The target is a peptidylprolyl isomerase from a Xanthomonadales bacterium, possibly a single domain of it, and the starting design is a nanobody that lies across its helices. Nothing described here has been made or tested, so every structure and outcome is computed rather than measured.

Target sequence: MAIFINKVEISDEEIGREMQYHPAETREGAWHSAAQSLVIRQLLLQQAANNGLSADDALNSSSQQEEAVIDQLLEQDVKVPQADTATCRRFYDTHQESFIDKESGQRRAFDEVHEQIRGYIHTKAMRVAVAEYIKALSFEAEIKGFDL

Starting nanobody: QVQLVESGGGLVQAGGSLRLSCAASGRPLIILQMGWFRQAPGKEREIVGAIILKSGFIYYADSVRGRVTISRDYAQNTVYLQMNSLKPEDTAVYYCAAVSSLKPGDFDFGGFFDYWGQGTQVTVSS

The two are predicted to dock like this:
Amino acid sequence: MAIFINKVEISDEEIGREMQYHPAETREGAWHSAAQSLVIRQLLLQQAANNGLSADDALNSSSQQEEAVIDQLLEQDVKVPQADTATCRRFYDTHQESFIDKESGQRRAFDEVHEQIRGYIHTKAMRVAVAEYIKALSFEAEIKGFDL
Amino acid sequence: QVQLVESGGGLVQAGGSLRLSCAASGRPLIILQMGWFRQAPGKEREIVGAIILKSGFIYYADSVRGRVTISRDYAQNTVYLQMNSLKPEDTAVYYCAAVSSLKPGDFDFGGFFDYWGQGTQVTVSS
Repeated sequence: MAIFINKVEISDEEIGREMQYHPAETREGAWHSAAQSLVIRQLLLQQAANNGLSADDALNSSSQQEEAVIDQLLEQDVKVPQADTATCRRFYDTHQESFIDKESGQRRAFDEVHEQIRGYIHTKAMRVAVAEYIKALSFEAEIKGFDL
Repeated sequence: QVQLVESGGGLVQAGGSLRLSCAASGRPLIILQMGWFRQAPGKEREIVGAIILKSGFIYYADSVRGRVTISRDYAQNTVYLQMNSLKPEDTAVYYCAAVSSLKPGDFDFGGFFDYWGQGTQVTVSS
């Protein structure tokens, strides 16, 4: 069963090779995870090309070079501001049970965990923003043979 | 997916230093954050620090702040943990971990990370 993203094929052979990175309880589960990963990668690479980021022939031959192109695309198109202190404080106040040191029973002070909270919030927001970006790409793309 | 392999652990006297490294390999799609954790015998695993790869922002646990430094080497796909002024209470198995864009997680410092290395032992003698 062939998969096409805007008329570009993702072959069964490519999916088969990708499956080694997607352990699962069943072969079908590993196949689905591998196919999904390749579909997402193709969407991002096509968008990078539309933005003029894939002109180097060396980039077409290496997964590390593809990662660099995808990173550049996301840096350009997905912007997430750092969480300010007020946002981090609200998170701390609404999740206080998560900051109790289990050995001492004492709640860790905000200043002790502020940087960790900021990192968490920013990374979670970035994860959501990247997922929404990919979703938008998939809505605009002609995808055959696979449902994202 | 990504495989994480730690190295650089060992035995060191109190006051000494070690550099741990974490090599990432495989087909990572999008890695957003990498972190270091440790687990002493009989204790829960705890964060040591982490780096957000896109911004370069780094954060550390208060218990190690001022004594550790996280850095990365893009050319080698490697993240480092430099530990100085080591104390016997730093004795633990140290783990590298990564957050990818494809796996949502609930808030929990340990449960937030999707991929984990096998760990490297650090022993600090008095």

Residues are numbered sequentially along each chain, not by an antibody scheme. In the nanobody's CDR1 loop, Arg27 forms a salt bridge with target Glu18, while Leu29, Ile30 and Leu32 lie against target Ile40, Leu44, Leu74 and Met126. CDR2 follows the target helix from Glu115 to Met126, and CDR3 reaches target Phe99, Tyr120 and Arg127. Each variant is compared with the working design, the best so far. Substituted residues always belong to the binder.

## Positions 27 and 107

Phenylalanine in place of Arg27, together with methionine in place of Phe107, is predicted to impair binding severely. No reliable pose emerges. Phenylalanine cannot keep the CDR1 salt bridge to target Glu18, and methionine removes a CDR3 ring that lay among target Phe91, Phe99 and Tyr120. Either change could be responsible, and neither is kept.

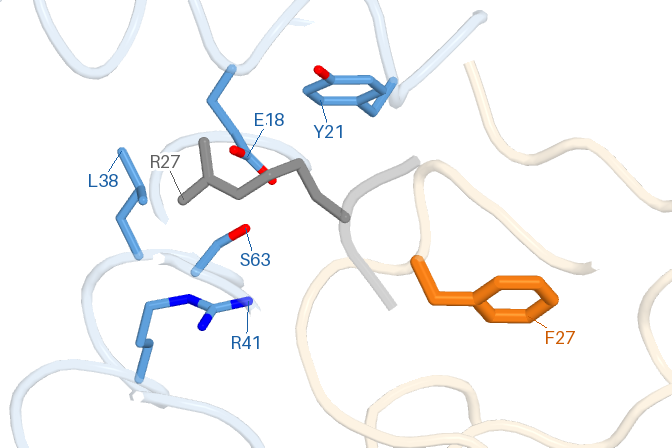
Phenylalanine in place of Arg27, overlaid on the earlier pose near target Glu18, Tyr21 and Arg41, with the old side chain gray, the new one orange and target residues blue. In every panel, a dashed line is a polar contact in that particular model; a bond that most other predictions lack is treated as absent in the text.

## Position 54

Leucine in place of Lys54 is predicted to stabilize the complex greatly. In this CDR2 position, lysine touched only target Met126. Leucine keeps that contact and also reaches target Asp71, Leu74 and Glu75, while framework Asn77 gains a hydrogen bond to target Glu67. Despite the nearby acids, the site seems to favor a nonpolar group between Leu74 and Met126 over a positive charge. This variant becomes the working design.

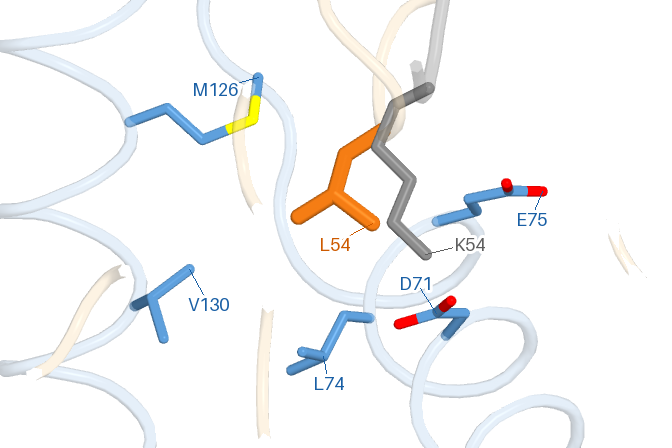
Leucine in place of Lys54, beside target Asp71, Leu74, Glu75 and Met126.

## Positions 107 and 110

With glycine in place of Phe107 and lysine in place of Gly110, both in CDR3, binding is predicted to improve. In the working design, Phe107 offered only a backbone hydrogen bond to target Tyr120, so its ring may have been dispensable. Glycine just grazes that tyrosine, while Lys110 meets target Ser98, where Gly110 had no lasting contact. The credit cannot be divided, and both substitutions are carried forward.

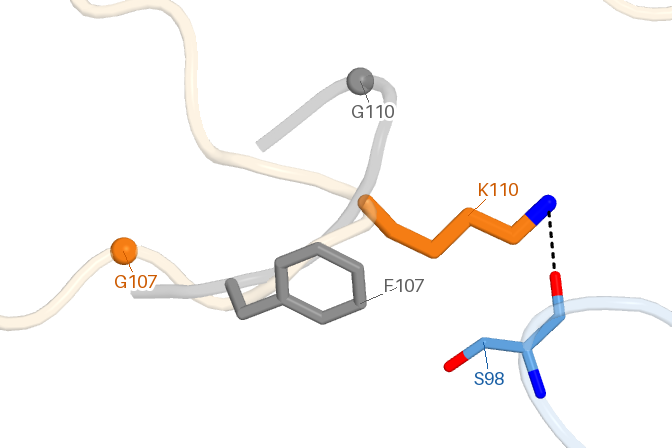
Glycine in place of Phe107 and lysine in place of Gly110 near target Ser98, with the old binder overlaid on the new pose.

## Position 53

Alanine in place of Leu53 is predicted to destabilize the complex sharply, leaving no dependable pose. Since this CDR2 leucine only brushed target Glu75, its contacts do not explain the result. It may support the loop that presents Leu54. Leu53 stays.

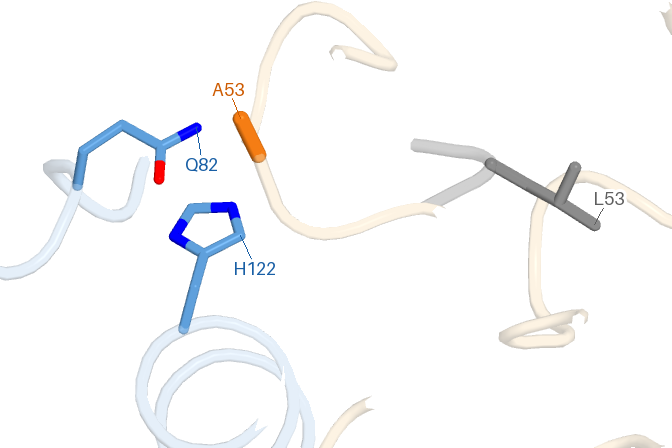
Alanine in place of Leu53, overlaid on the earlier pose near target Gln82 and His122.

## Position 112

Glycine in place of Phe112 leaves predicted binding about the same. The CDR3 ring rested on target Tyr120, Thr123 and Lys124, and glycine loses those contacts. Gains elsewhere, including a backbone hydrogen bond from binder Ser101 to target Arg127, may compensate. A well-packed residue is not necessarily essential, though the working design keeps this one.

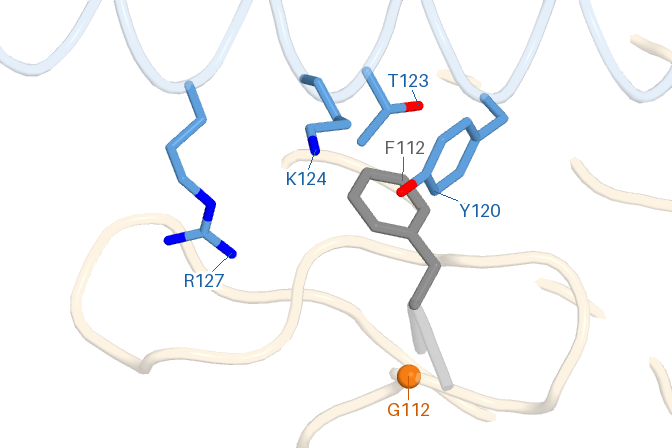
Glycine in place of Phe112, beside target Tyr120, Thr123 and Lys124.

## Position 59

Lysine in place of Tyr59 is predicted to impair binding badly. The CDR2 tyrosine lay along target Glu115, Gln116 and Gly119. Lysine touches only Glu115, hydrogen-bonding to its backbone without forming a salt bridge. A flexible, charged chain is probably a poor replacement for a flat ring against this helix, and Tyr59 remains.

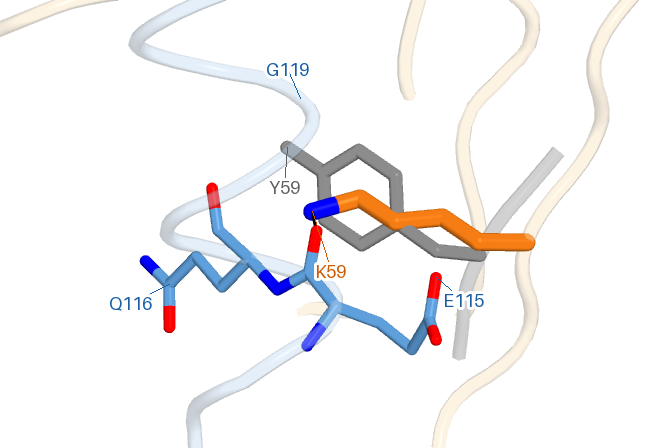
Lysine in place of Tyr59, near target Glu115, Gln116 and Gly119.

## Positions 54 and 103

Asparagine in place of Leu54, paired with glutamine in place of Lys103, is predicted to destabilize the complex. The polar asparagine retains target Met126 but loses Asp71, Leu74 and Glu75. In CDR3, lysine and glutamine alike hardly reach target Arg127. Position 54 is therefore the likelier cause, though the pairing prevents certainty. Both are dropped.

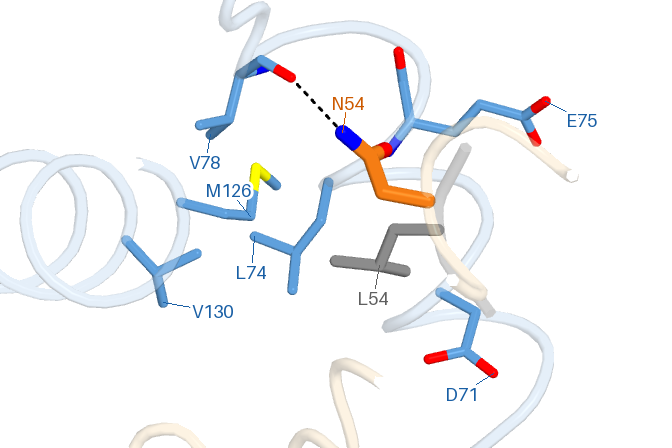
Asparagine in place of Leu54, near target Asp71, Leu74, Glu75 and Met126.

## Position 59 again

Phenylalanine in place of Tyr59 makes little difference to predicted binding. The ring still covers target Glu115, Gln116 and Gly119, which suggests that the tyrosine hydroxyl contributes little. The working design is unchanged.

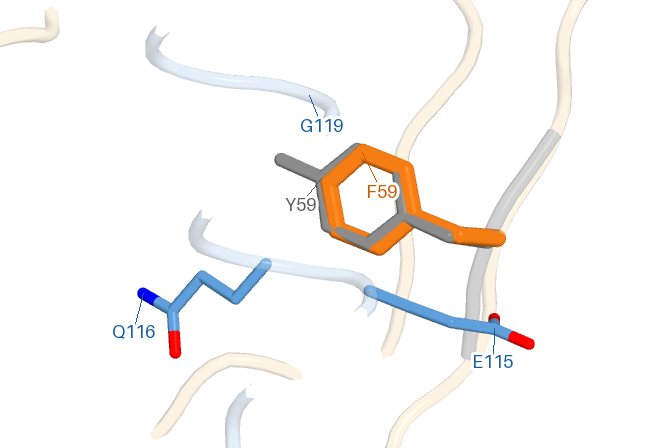
Phenylalanine in place of Tyr59, beside target Glu115, Gln116 and Gly119.

## Positions 33 and 101

Glutamate in place of Gln33, with alanine in place of Ser101, is predicted to stabilize the complex. In CDR1, glutamate keeps the hydrogen bond to target Thr123 but no longer packs against it. In CDR3, alanine only skims target Arg127 and Val130, as serine did. Elsewhere, backbone hydrogen bonds appear from binder Gln1 to target Tyr21 and from binder Gly107 to target Tyr120. The local contacts do not explain the gain, so neither substitution earns sole credit. Both join the working design.

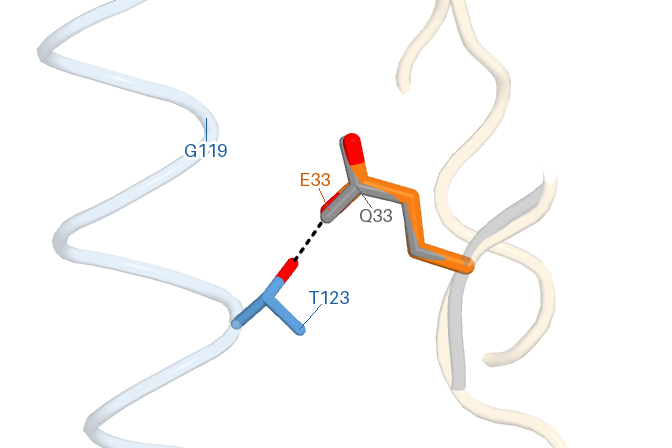
Glutamate in place of Gln33, near target Gly119 and Thr123.

## Positions 54 and 109

A variant with valine in place of Leu54 and tyrosine in place of Phe109 is predicted to impair binding. Valine is nonpolar but shorter, and touches only target Glu75, losing Asp71, Leu74 and Met126. The CDR3 tyrosine stays among target Phe91, Phe99, Ile117 and Tyr120, and trades packing against Gln116 for a hydrogen bond. Lost reach at position 54 looks the more probable cause. Neither is adopted.

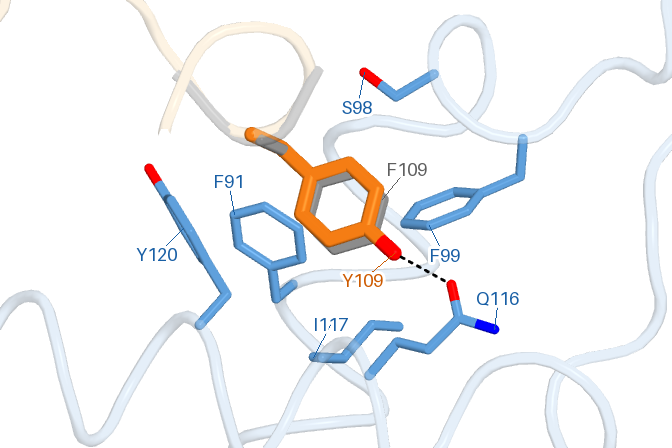
Tyrosine in place of Phe109, among target Phe91, Phe99, Gln116, Ile117 and Tyr120.

## Positions 32 and 107

Aspartate in place of Leu32, combined with valine in place of Gly107, is predicted to destabilize the complex severely. No credible pose is found. Leu32 sat against target Thr123, Met126 and Arg127, where burying a carboxylate could be costly even beside an arginine. Valine might also distort the CDR3 backbone that hydrogen-bonds to target Tyr120. The two effects cannot be separated, and the variant is discarded.

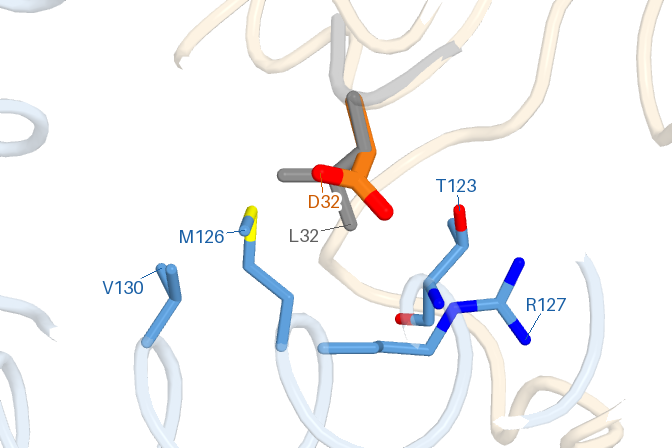
Aspartate in place of Leu32, overlaid on the earlier pose near target Thr123, Met126 and Arg127.

## Another residue at 59

With histidine in place of Tyr59, predicted binding holds roughly steady. The smaller ring touches only target Glu115, to which binder Tyr60 gains a backbone hydrogen bond. Histidine loses target Gln116 and Gly119 just as lysine did, so those losses alone cannot explain lysine's result. Ring shape or the absence of a full positive charge may matter more. Tyrosine is retained.

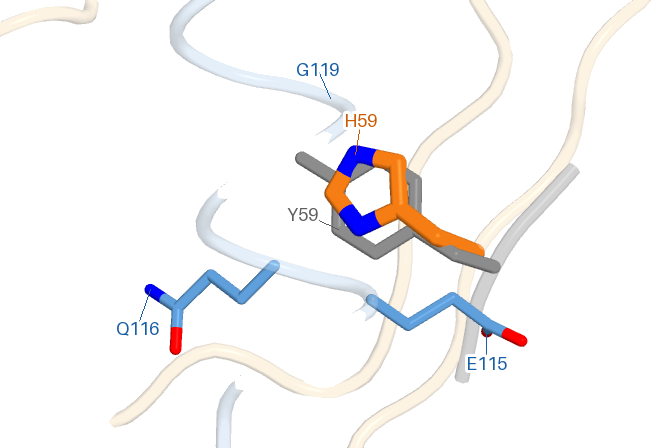
Histidine in place of Tyr59, near target Glu115, Gln116 and Gly119.

## Positions 30 and 54

Arginine in place of Ile30, alongside asparagine in place of Leu54, is predicted to impair binding drastically. The variant has no trustworthy pose. Ile30 in CDR1 nestled against target Leu44, Leu74 and Val130, a nonpolar patch ill suited to a long, charged side chain. The earlier Asn54 variant still held a pose, which suggests that arginine adds damage, although it is not tried alone. Neither is kept.

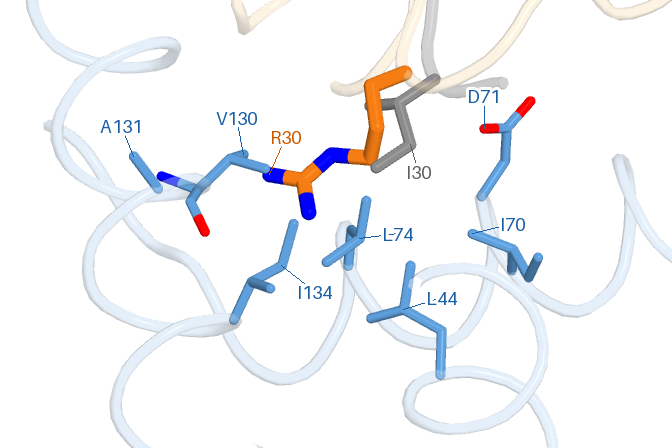
Arginine in place of Ile30, overlaid on the earlier pose near target Leu44, Leu74 and Val130.

## Position 110

Asparagine in place of Lys110 has no appreciable effect on predicted binding. Lysine rested against target Ser98, which the shorter asparagine scarcely reaches. Neither that contact nor the positive charge appears essential, and Lys110 stays.

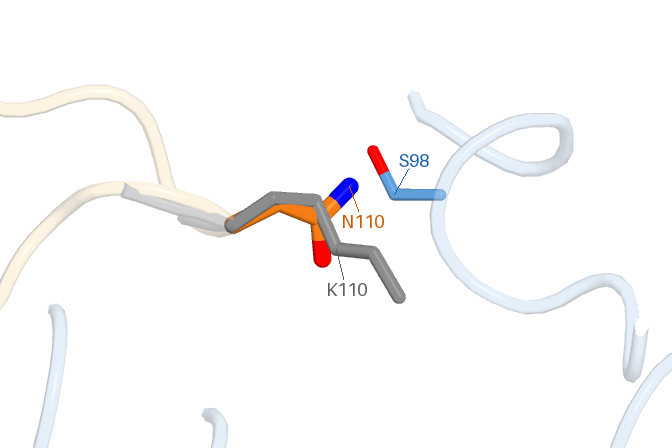
Asparagine in place of Lys110, near target Ser98.

## Positions 52 and 102

Together, valine in place of Ile52 and glycine in place of Leu102 are predicted to destabilize the complex. In CDR2, valine keeps target His122 but loses Gly119. In CDR3, glycine gives up leucine's contact with target Ile40. Both remove nonpolar surface, so thinner packing at either site could account for the result. The larger residues remain.

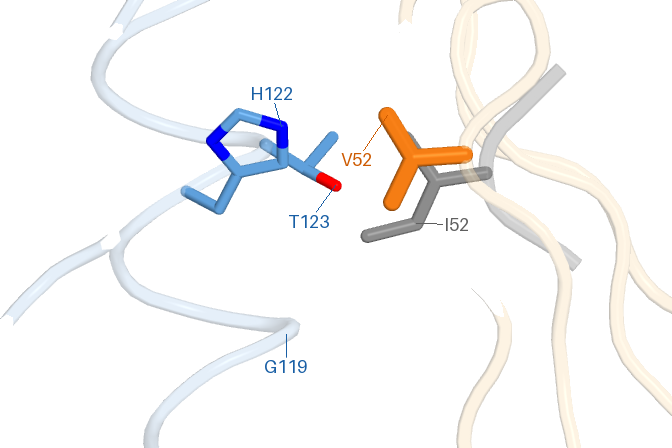
Valine in place of Ile52, near target Gly119, His122 and Thr123.

## Positions 112 and 114

Methionine in place of Phe112 and serine in place of Asp114 leave the predicted stability of the complex much as it was. Methionine covers target Tyr120, Thr123 and Lys124 as the ring did. Serine loses the salt bridge to target Arg127, whose backbone hydrogen-bond partner in CDR3 shifts from Ser100 to Ala101. The salt bridge seems dispensable in this setting. Neither substitution is carried forward.

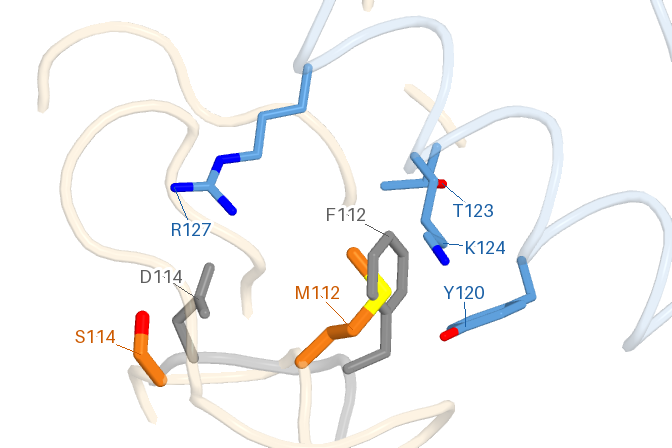
Methionine in place of Phe112 and serine in place of Asp114, near target Tyr120, Thr123, Lys124 and Arg127.

## Position 109

On its own, tyrosine in place of Phe109 is predicted neither to improve nor to impair binding noticeably. It again occupies the largely aromatic target pocket of Phe91, Phe99, Ile117 and Tyr120, and hydrogen-bonds to target Gln116. This points to Val54 as the cause of the earlier pair's decline. Phe109 is retained.

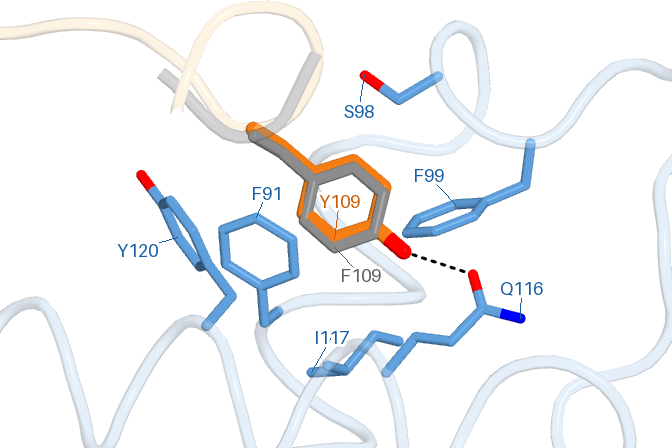
Tyrosine in place of Phe109, surrounded by target Phe91, Phe99, Gln116, Ile117 and Tyr120.

## Position 32

Tryptophan in place of Leu32 is predicted to destabilize the complex heavily, and no convincing pose remains. Its bulky ring probably cannot fit where leucine lay against target Thr123, Met126 and Arg127. Taken with the aspartate variant, this suggests that the site needs moderate size as well as nonpolar character. Leu32 stays.

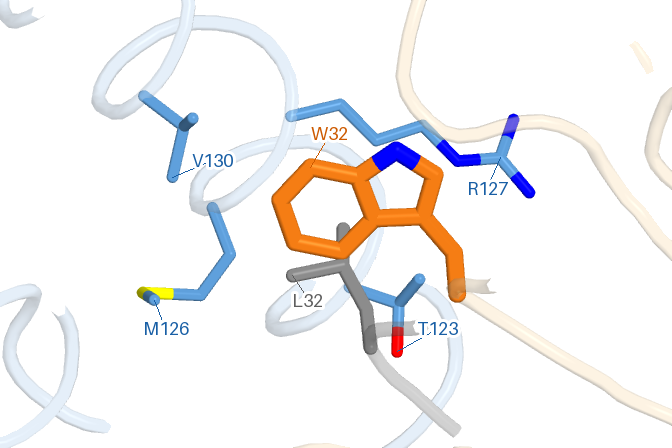
Tryptophan in place of Leu32, overlaid on the earlier pose near target Thr123, Met126 and Arg127.

## The resulting design

The best design overall carries Glu33, Leu54, Ala101, Gly107 and Lys110. It is predicted to bind far better than the starting nanobody, and its interface is modelled with confidence.

Final nanobody: QVQLVESGGGLVQAGGSLRLSCAASGRPLIILEMGWFRQAPGKEREIVGAIILLSGFIYYADSVRGRVTISRDYAQNTVYLQMNSLKPEDTAVYYCAAVSALKPGDGDFKGFFDYWGQGTQVTVSS

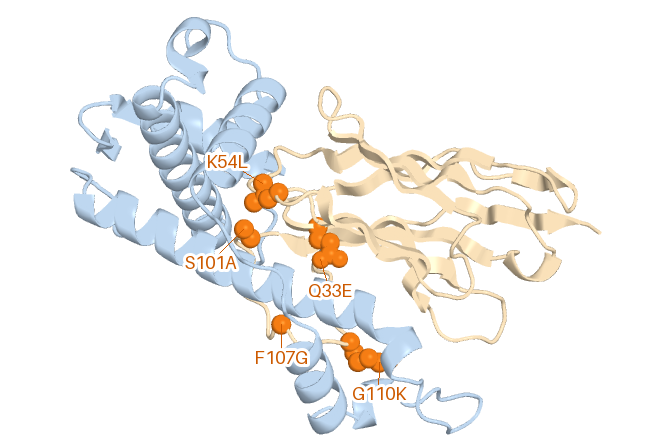
The whole final complex, with the target pale blue, the binder pale orange and side chains that differ from the start as orange spheres.

The predictions favor medium-sized nonpolar side chains against the target surface formed by Leu44, Leu74, Met126 and Val130. Binder Leu54 has the clearest support, with Ile30 and Leu32 covering the adjoining surface and Leu53 perhaps shaping CDR2. They also favor an aromatic ring at binder position 59, beside target Glu115, and keeping Ile52 and Leu102 at full size. Phenylalanine and tyrosine serve equally at position 109, in the pocket by target Phe99 and Tyr120. The pairs Glu33 with Ala101 and Gly107 with Lys110 are favored, and Arg27 is worth keeping opposite target Glu18, though none of these gains or contacts is isolated. Positions 110, 112 and 114 appear tolerant.

The predictions argue against tryptophan at 32, alanine at 53, lysine at 59, and shorter or more polar residues at 54. On the weaker evidence of paired substitutions, they also disfavor charge at 30 or 32, where the binder meets the target's nonpolar surface.